Mutating a minibinder against a bacterial tRNA-specific adenosine deaminase

The target is a bacterial tRNA-specific adenosine deaminase.

Target sequence: MKREGYINWDQYFMGVAILSAMRSKDPVTQVGACIVNKRNRIVGIGYNGFPYGVEDDNYNWGKNDQWLDSKYPYVVHAEPNAILNATVPLDDSTLYVTLFPCNECAKLIIQSGIKEVVFMEDKYHERDSFVASRRMFDSSGVTYRQLDKVEVTLT

Starting binder sequence: DDDDLYVAEFSDGAVIIQDDDVILLYFEDGNYFLMVLDEDGKLVVHRYKLEDLDFLDGEILRVIRELQ

Predicted structure:
Amino acid sequence: MKREGYINWDQYFMGVAILSAMRSKDPVTQVGACIVNKRNRIVGIGYNGFPYGVEDDNYNWGKNDQWLDSKYPYVVHAEPNAILNATVPLDDSTLYVTLFPCNECAKLIIQSGIKEVVFMEDKYHERDSFVASRRMFDSSGVTYRQLDKVEVTLT
Amino acid sequence: DDDDLYVAEFSDGAVIIQDDDVILLYFEDGNYFLMVLDEDGKLVVHRYKLEDLDFLDGEILRVIRELQ
Repeated sequence: MKREGYINWDQYFMGVAILSAMRSKDPVTQVGACIVNKRNRIVGIGYNGFPYGVEDDNYNWGKNDQWLDSKYPYVVHAEPNAILNATVPLDDSTLYVTLFPCNECAKLIIQSGIKEVVFMEDKYHERDSFVASRRMFDSSGVTYRQLDKVEVTLT
Repeated sequence: DDDDLYVAEFSDGAVIIQDDDVILLYFEDGNYFLMVLDEDGKLVVHRYKLEDLDFLDGEILRVIRELQ
């Protein structure tokens, strides 16, 4: 007899976001994102990386005092990549993301119609750009909640 | 609805869901991932190559081959 056992969706979808983050070539910060609709279907995934057709071998992922030679002006964050990768409209969807969104990502999250953000890490809580994210979410009615750390073992 | 099979294809991968369970995640590097809870309640991801997936249902295998 097949069990109708409850699957913890938060753990699963954050697990997908974590697995997506493992695709990132960024040596310092690997972020993954997973967008889910009201029927618990995954409708978008993403991780931080260079735009399509922008060759990451031409730029320094590590330390570099020259901003134009570094990753920083070129890297696309996981949240924009997941939103743009989406197969359907994102109204009323939930974003699972491994790191709390910065202000630029928060703008896109709001404009896409995402209503809920579930994040795991809040590393930069006190930085102004992340304070700005919370202000925008609060004003727009986008809810956000921190999920206890999810561990994924790859075998 | 016969199998309640959901397939979503993304620019760098795909998701296959059957009966409201996530069965398989595919990434374009040729790896297939099955995510399960172990006995201790921890998420474990098993990595497969295509030739190792013969245990899956025939309709799922057909979908996987179309993703290639």

All structures here are models, and every effect on binding is a prediction rather than a measurement.

What does F33Y+R47Q do in strands 4 and 5 of the starting binder, our first template? It is predicted to be neutral. Y33 rests against target L19 and L154 just as F33 does, and position 47 only grazes the target either way. Binder D20 loses its salt bridge to target R41, with no net cost.

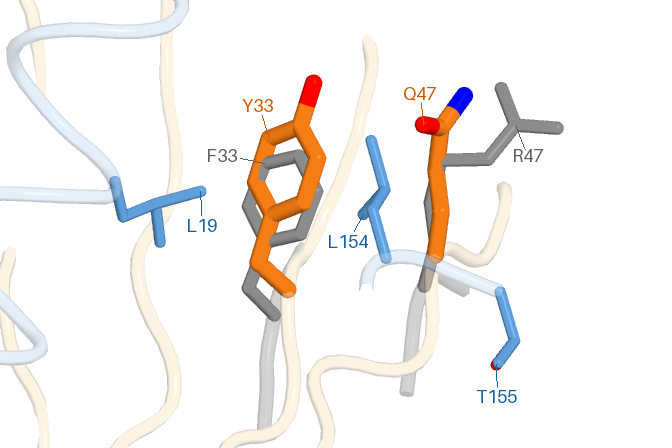
F33Y+R47Q near target L19, L154 and T155, with old side chains gray, new ones orange and target residues blue. Each close-up shows one of several predicted models, with close polar atoms joined by dashes; the text goes by what most predictions agree on, which may be fewer bonds.

How does A8Y+D12Y fare, in strand 1 and the following loop? It underperforms in silico. Binder A8 lightly brushes target I42, and D12 brushes target Y47 and N85. The variant cannot be placed reliably; added bulk may be responsible, but neither mutation can be singled out.

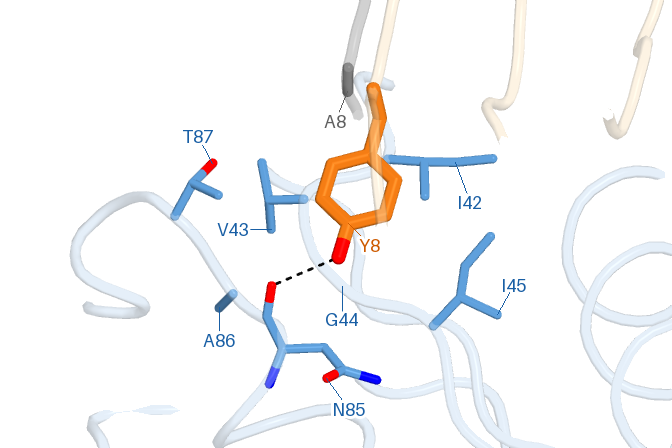
A8Y beside target I42, I45 and N85.

What about D12N alone? It is inferior by the score and yields no dependable pose. Asparagine removes the charge while keeping the size, and the faint original contacts do not explain the loss.

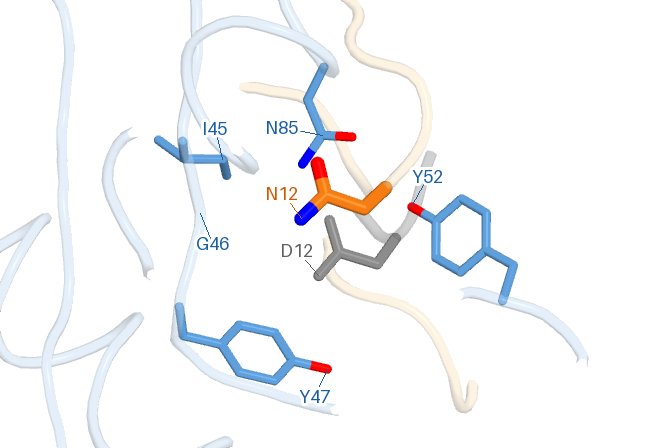
D12N near target Y47, Y52 and N85.

What happens with F27I+G30D, in strands 3 and 4? The pair is predicted to be deleterious, and its placement is uncertain. Binder F27 lies against L19 and R23 on a target helix, while G30 has no stable partner. Losing either the ring or glycine's flexibility could be the cause.

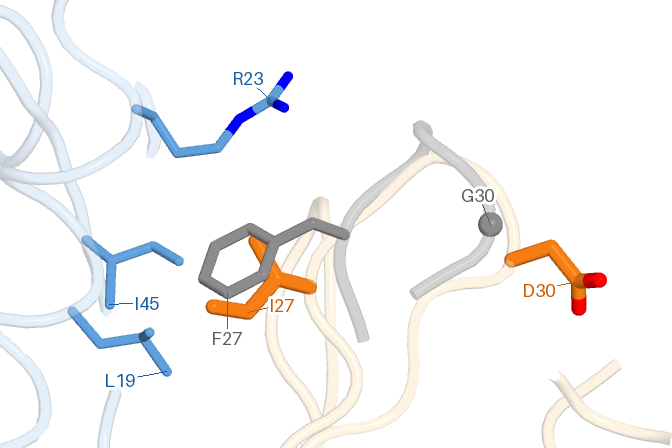
F27I+G30D with target L19, R23 and I45.

How does F10Q play out in strand 1? It outperforms by a wide margin in silico and becomes the template. F10 touches target I42 through I45, plus N85 and T87. Q10 touches only I45 and N85, but hydrogen-bonds to the I45 backbone, so an available backbone group may suit an amide better than a ring. Nearby contacts shift too: binder Y6 and I16 settle against target I42, and D12 replaces S11 against target Y52.

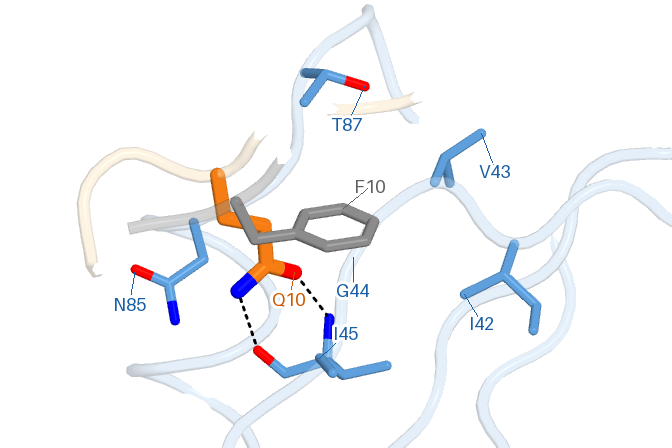
F10Q among target I42, V43, G44, I45, N85 and T87.

Where does M35S+V44L, in strands 4 and 5, leave the design? It is far inferior by the score, with no reliable pose. Binder M35 covers Y12, G15 and V16 on the target helix, whereas V44 only skims target T153 and T155. A short, polar serine plausibly leaves that hydrophobic patch bare, though the mutations are not separated.

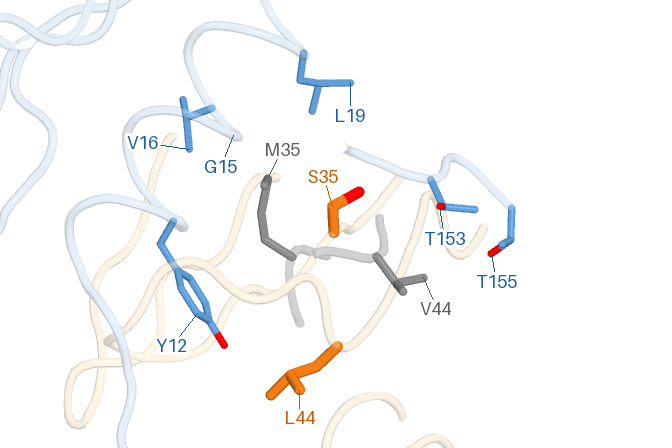
M35S+V44L overlaid on the template's pose, with target Y12, G15, V16, T153 and T155.

What comes of D12E+I16L, in the loop and strand 2? It is predicted to be strongly deleterious. In this template, binder D12 forms a salt bridge with target R23 and leans on Y52, and binder I16 meets target I42. Charge and hydrophobicity are preserved, so altered reach or branching may matter, but the variant's pose is too uncertain to tell.

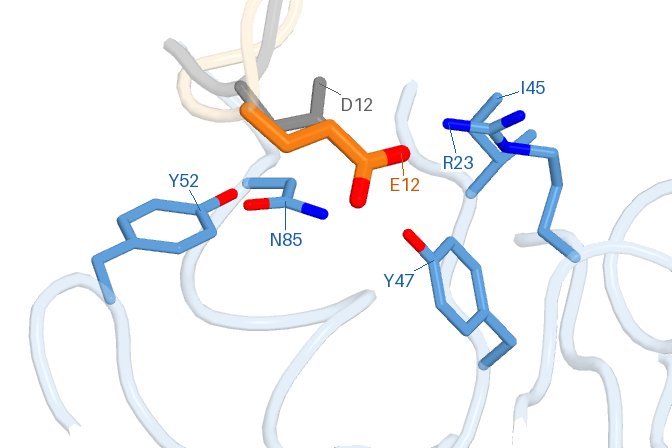
D12E near target R23, Y52 and N85.

How does strand 1 respond to E9P? The variant underperforms badly in silico. Both side chains hardly reach target T87, yet binder Y6 loses its hold on target I42, and binder Q10 leaves target N85. Proline lacks a backbone NH and probably distorts the strand carrying these neighbors.

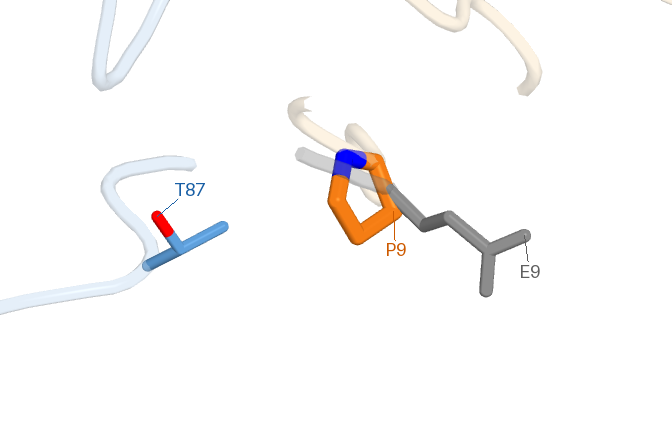
E9P beside target T87.

What is the effect of Q10T+F33I, in strands 1 and 4? By the score it is much inferior, and no trustworthy pose emerges. Threonine may be too short for Q10's bond to target I45, and isoleucine lacks the ring that F33 lays on target L19 and L154. Either could account for the drop.

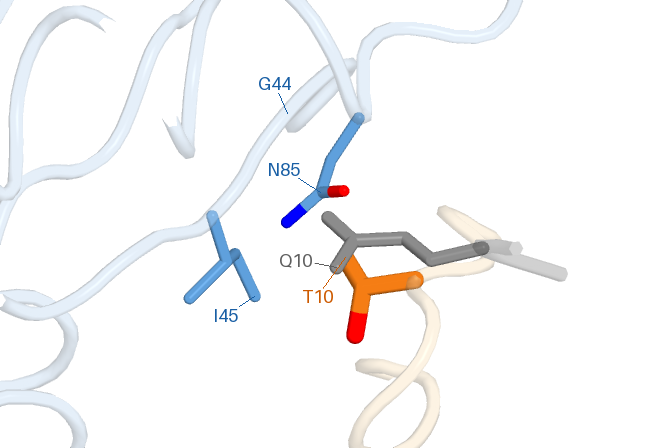
Q10T with target G44, I45 and N85.

What does Q18M do in strand 2? Its predicted effect is neutral, so the template stays. Q18 hydrogen-bonds to the backbone of target N40 and I42 and touches R41; M18 instead nestles against target F13, R41 and I42. Nonpolar contact appears to offset the lost bonds.

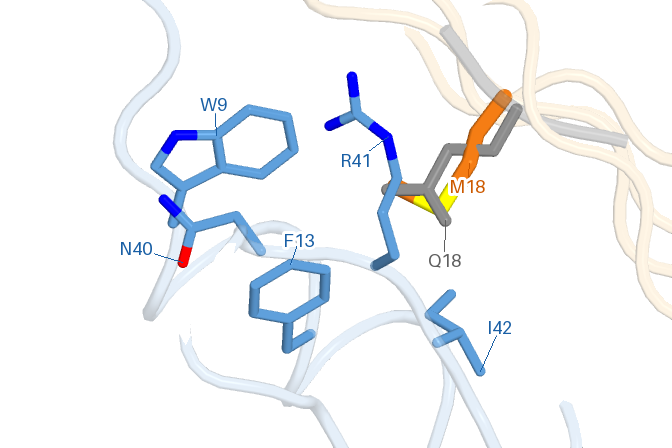
Q18M among target F13, N40, R41 and I42.

How does F27E+H46T, in strands 3 and 5, compare? It falls far below the template in silico. E27 gains a salt bridge to target R23 but gives up F27's contact with L19, and binder D12 loses its own bridge to R23. T46 retains H46's hydrogen bond to target T155. This suggests that a charge pair cannot replace the ring, although F27E is not tested alone.

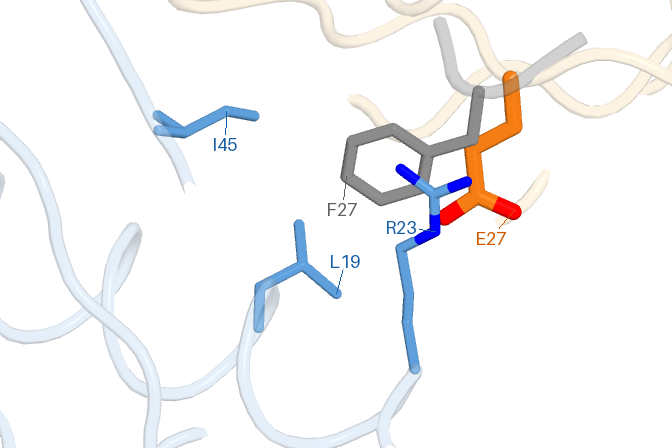
F27E with target L19, R23 and I45.

And L43Q in strand 5? It is predicted to be highly deleterious. L43 sits against target Y12, G15 and V152. Q43 keeps V152 and the backbone pairing with target T153, but trades Y12 and G15 for I7 and a hydrogen bond to the Q11 backbone. Binder I23 and L25 also lose contacts with the target helix. This site seems to need nonpolar filling.

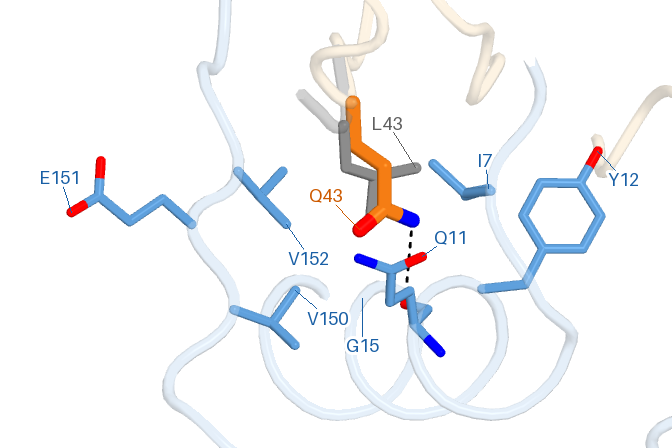
L43Q among target I7, Q11, Y12, G15 and V152.

What follows from D20Y+F33Y, in a loop and strand 4? The variant is superior by the score and becomes the template. Y20 exchanges D20's salt bridge to target R41 for contact with target I7, which binder D21 now touches too. Binder D4 gains a backbone hydrogen bond to target R41, while Y33 keeps target L19 and L154. The new contacts point toward D20Y, but no variant isolates it.

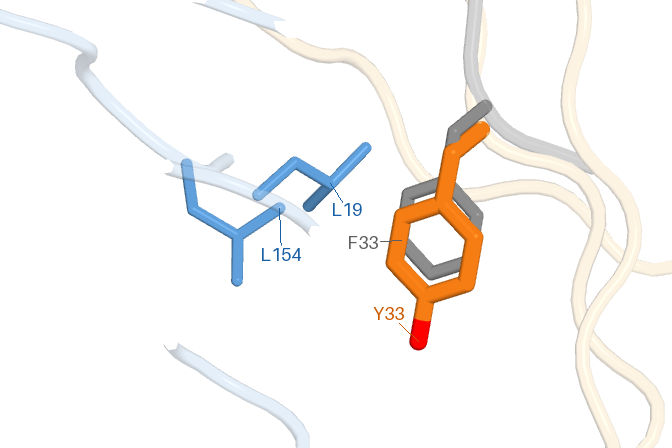
F33Y against target L19 and L154.

What does V45A change in strand 5? It performs about the same in silico and is not kept. Alanine loses valine's contact with target V152 and L154, but still touches L19 and pairs with the backbone of T153 and T155. That pairing, which needs no particular side chain, may matter more.

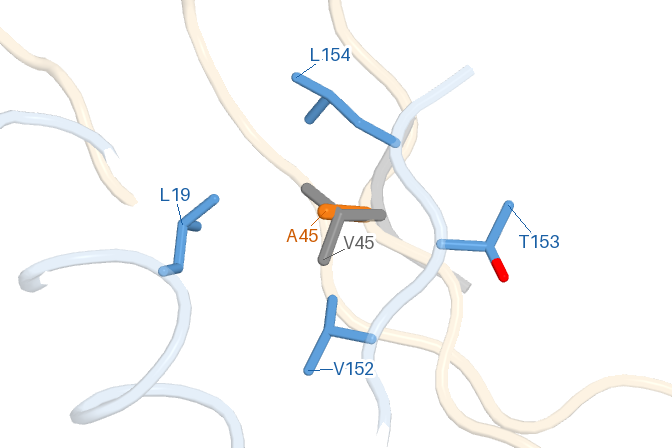
V45A with target L19, V152, T153 and L154.

How about D21L, in the loop after strand 2? The prediction is sharply deleterious, with no credible pose. D21's contact with hydrophobic target I7 does not explain this. Aspartate often stabilizes turns, so the loop's own shape may suffer.

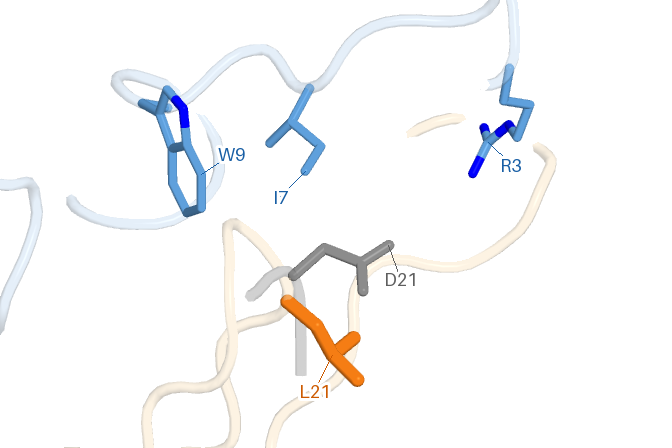
D21L overlaid on the template's pose, near target R3, I7 and W9.

Where does Y6F+R47K, in strands 1 and 5, land? It is level by the score, leaving the template unchanged. F6 stays against target R41 but loses Y6's contact and backbone hydrogen bond with target I42, and K47 remains peripheral. Binder L25 shifts from target V16 to L19, which binder M35 also reaches, perhaps compensating.

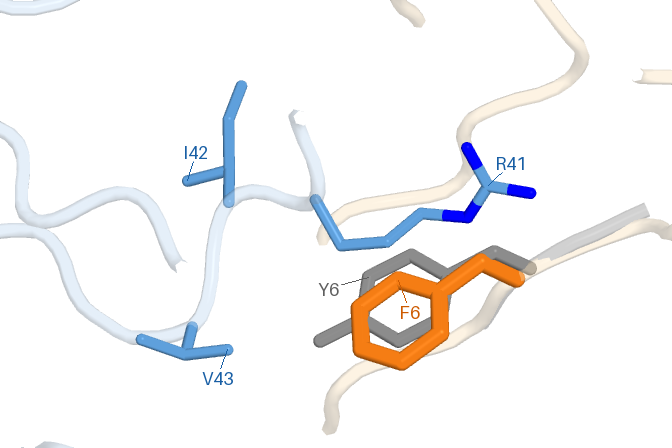
Y6F beside target R41, I42 and V43.

What does D12N do on the present template? This time it is predicted to be neutral, and it is not adopted. N12 loses the salt bridge to target R23, keeps Y52 and adds N85, while binder S11 gains hydrogen bonds to target L84 and N85. Given its cost in the starting binder, this mutation's effect appears to depend on the surrounding sequence.

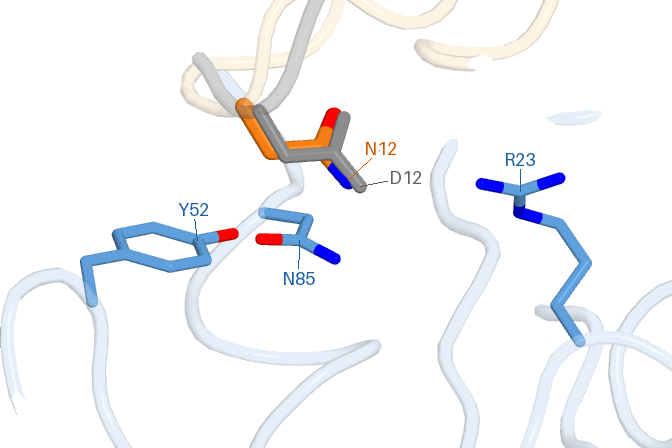
D12N with target R23, Y52 and N85.

What happens with L43Y in strand 5? It underperforms in silico. Y43 keeps leucine's contacts with target Q11, Y12 and V152, and adds V150 and backbone pairing with E151. However, binder L25 loses target V16, and binder L37 loses target Y12. The larger ring may disturb the neighboring fit.

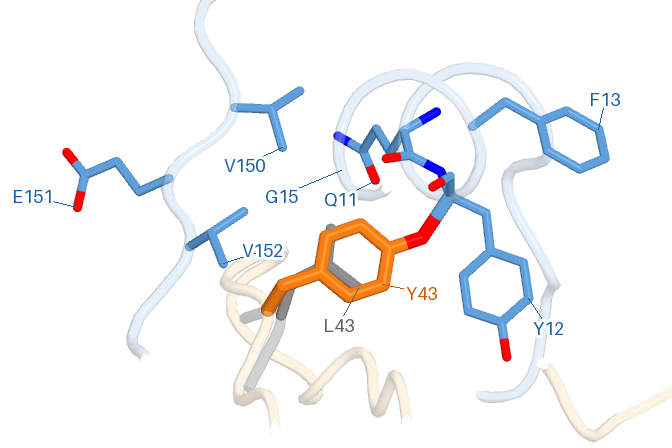
L43Y among target Q11, Y12, V150, E151 and V152.

The best design carries F10Q+D20Y+F33Y. It is far superior to the start by the score, and its interface is modeled with confidence.

Final binder sequence: DDDDLYVAEQSDGAVIIQDYDVILLYFEDGNYYLMVLDEDGKLVVHRYKLEDLDFLDGEILRVIRELQ

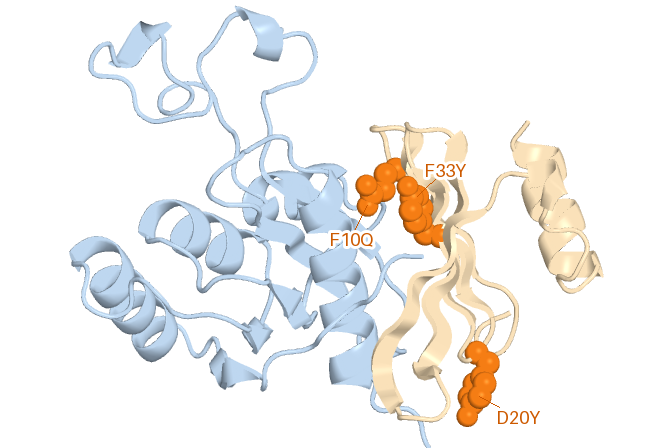
The final complex, with the target pale blue, the binder pale orange and the mutated side chains as orange spheres.

The predictions favor a binder that covers the target helix from Y12 to L19 with hydrophobic side chains: I23, L25, F27, M35, L37 and L43, with an aromatic at 33. Leucine is preferred at 43, while the support for F27, M35 and the ring at 33 comes from paired mutations. Binder 43 and 45 pair with the backbone of target T153 and T155, and alanine suffices at 45.

Beside the target's I45 strand, the models favor glutamine at binder position 10, bonded to the backbone. The best design also places Y20 against target I7. Position 18 accepts glutamine or methionine, position 6 appears to accept tyrosine or phenylalanine, and the salt bridges from binder 12 and 20 look dispensable in the later designs. The predictions argue against proline at 9, leucine at 21, glutamine or tyrosine at 43, and trading hydrophobic cover of the target helix for polar contacts.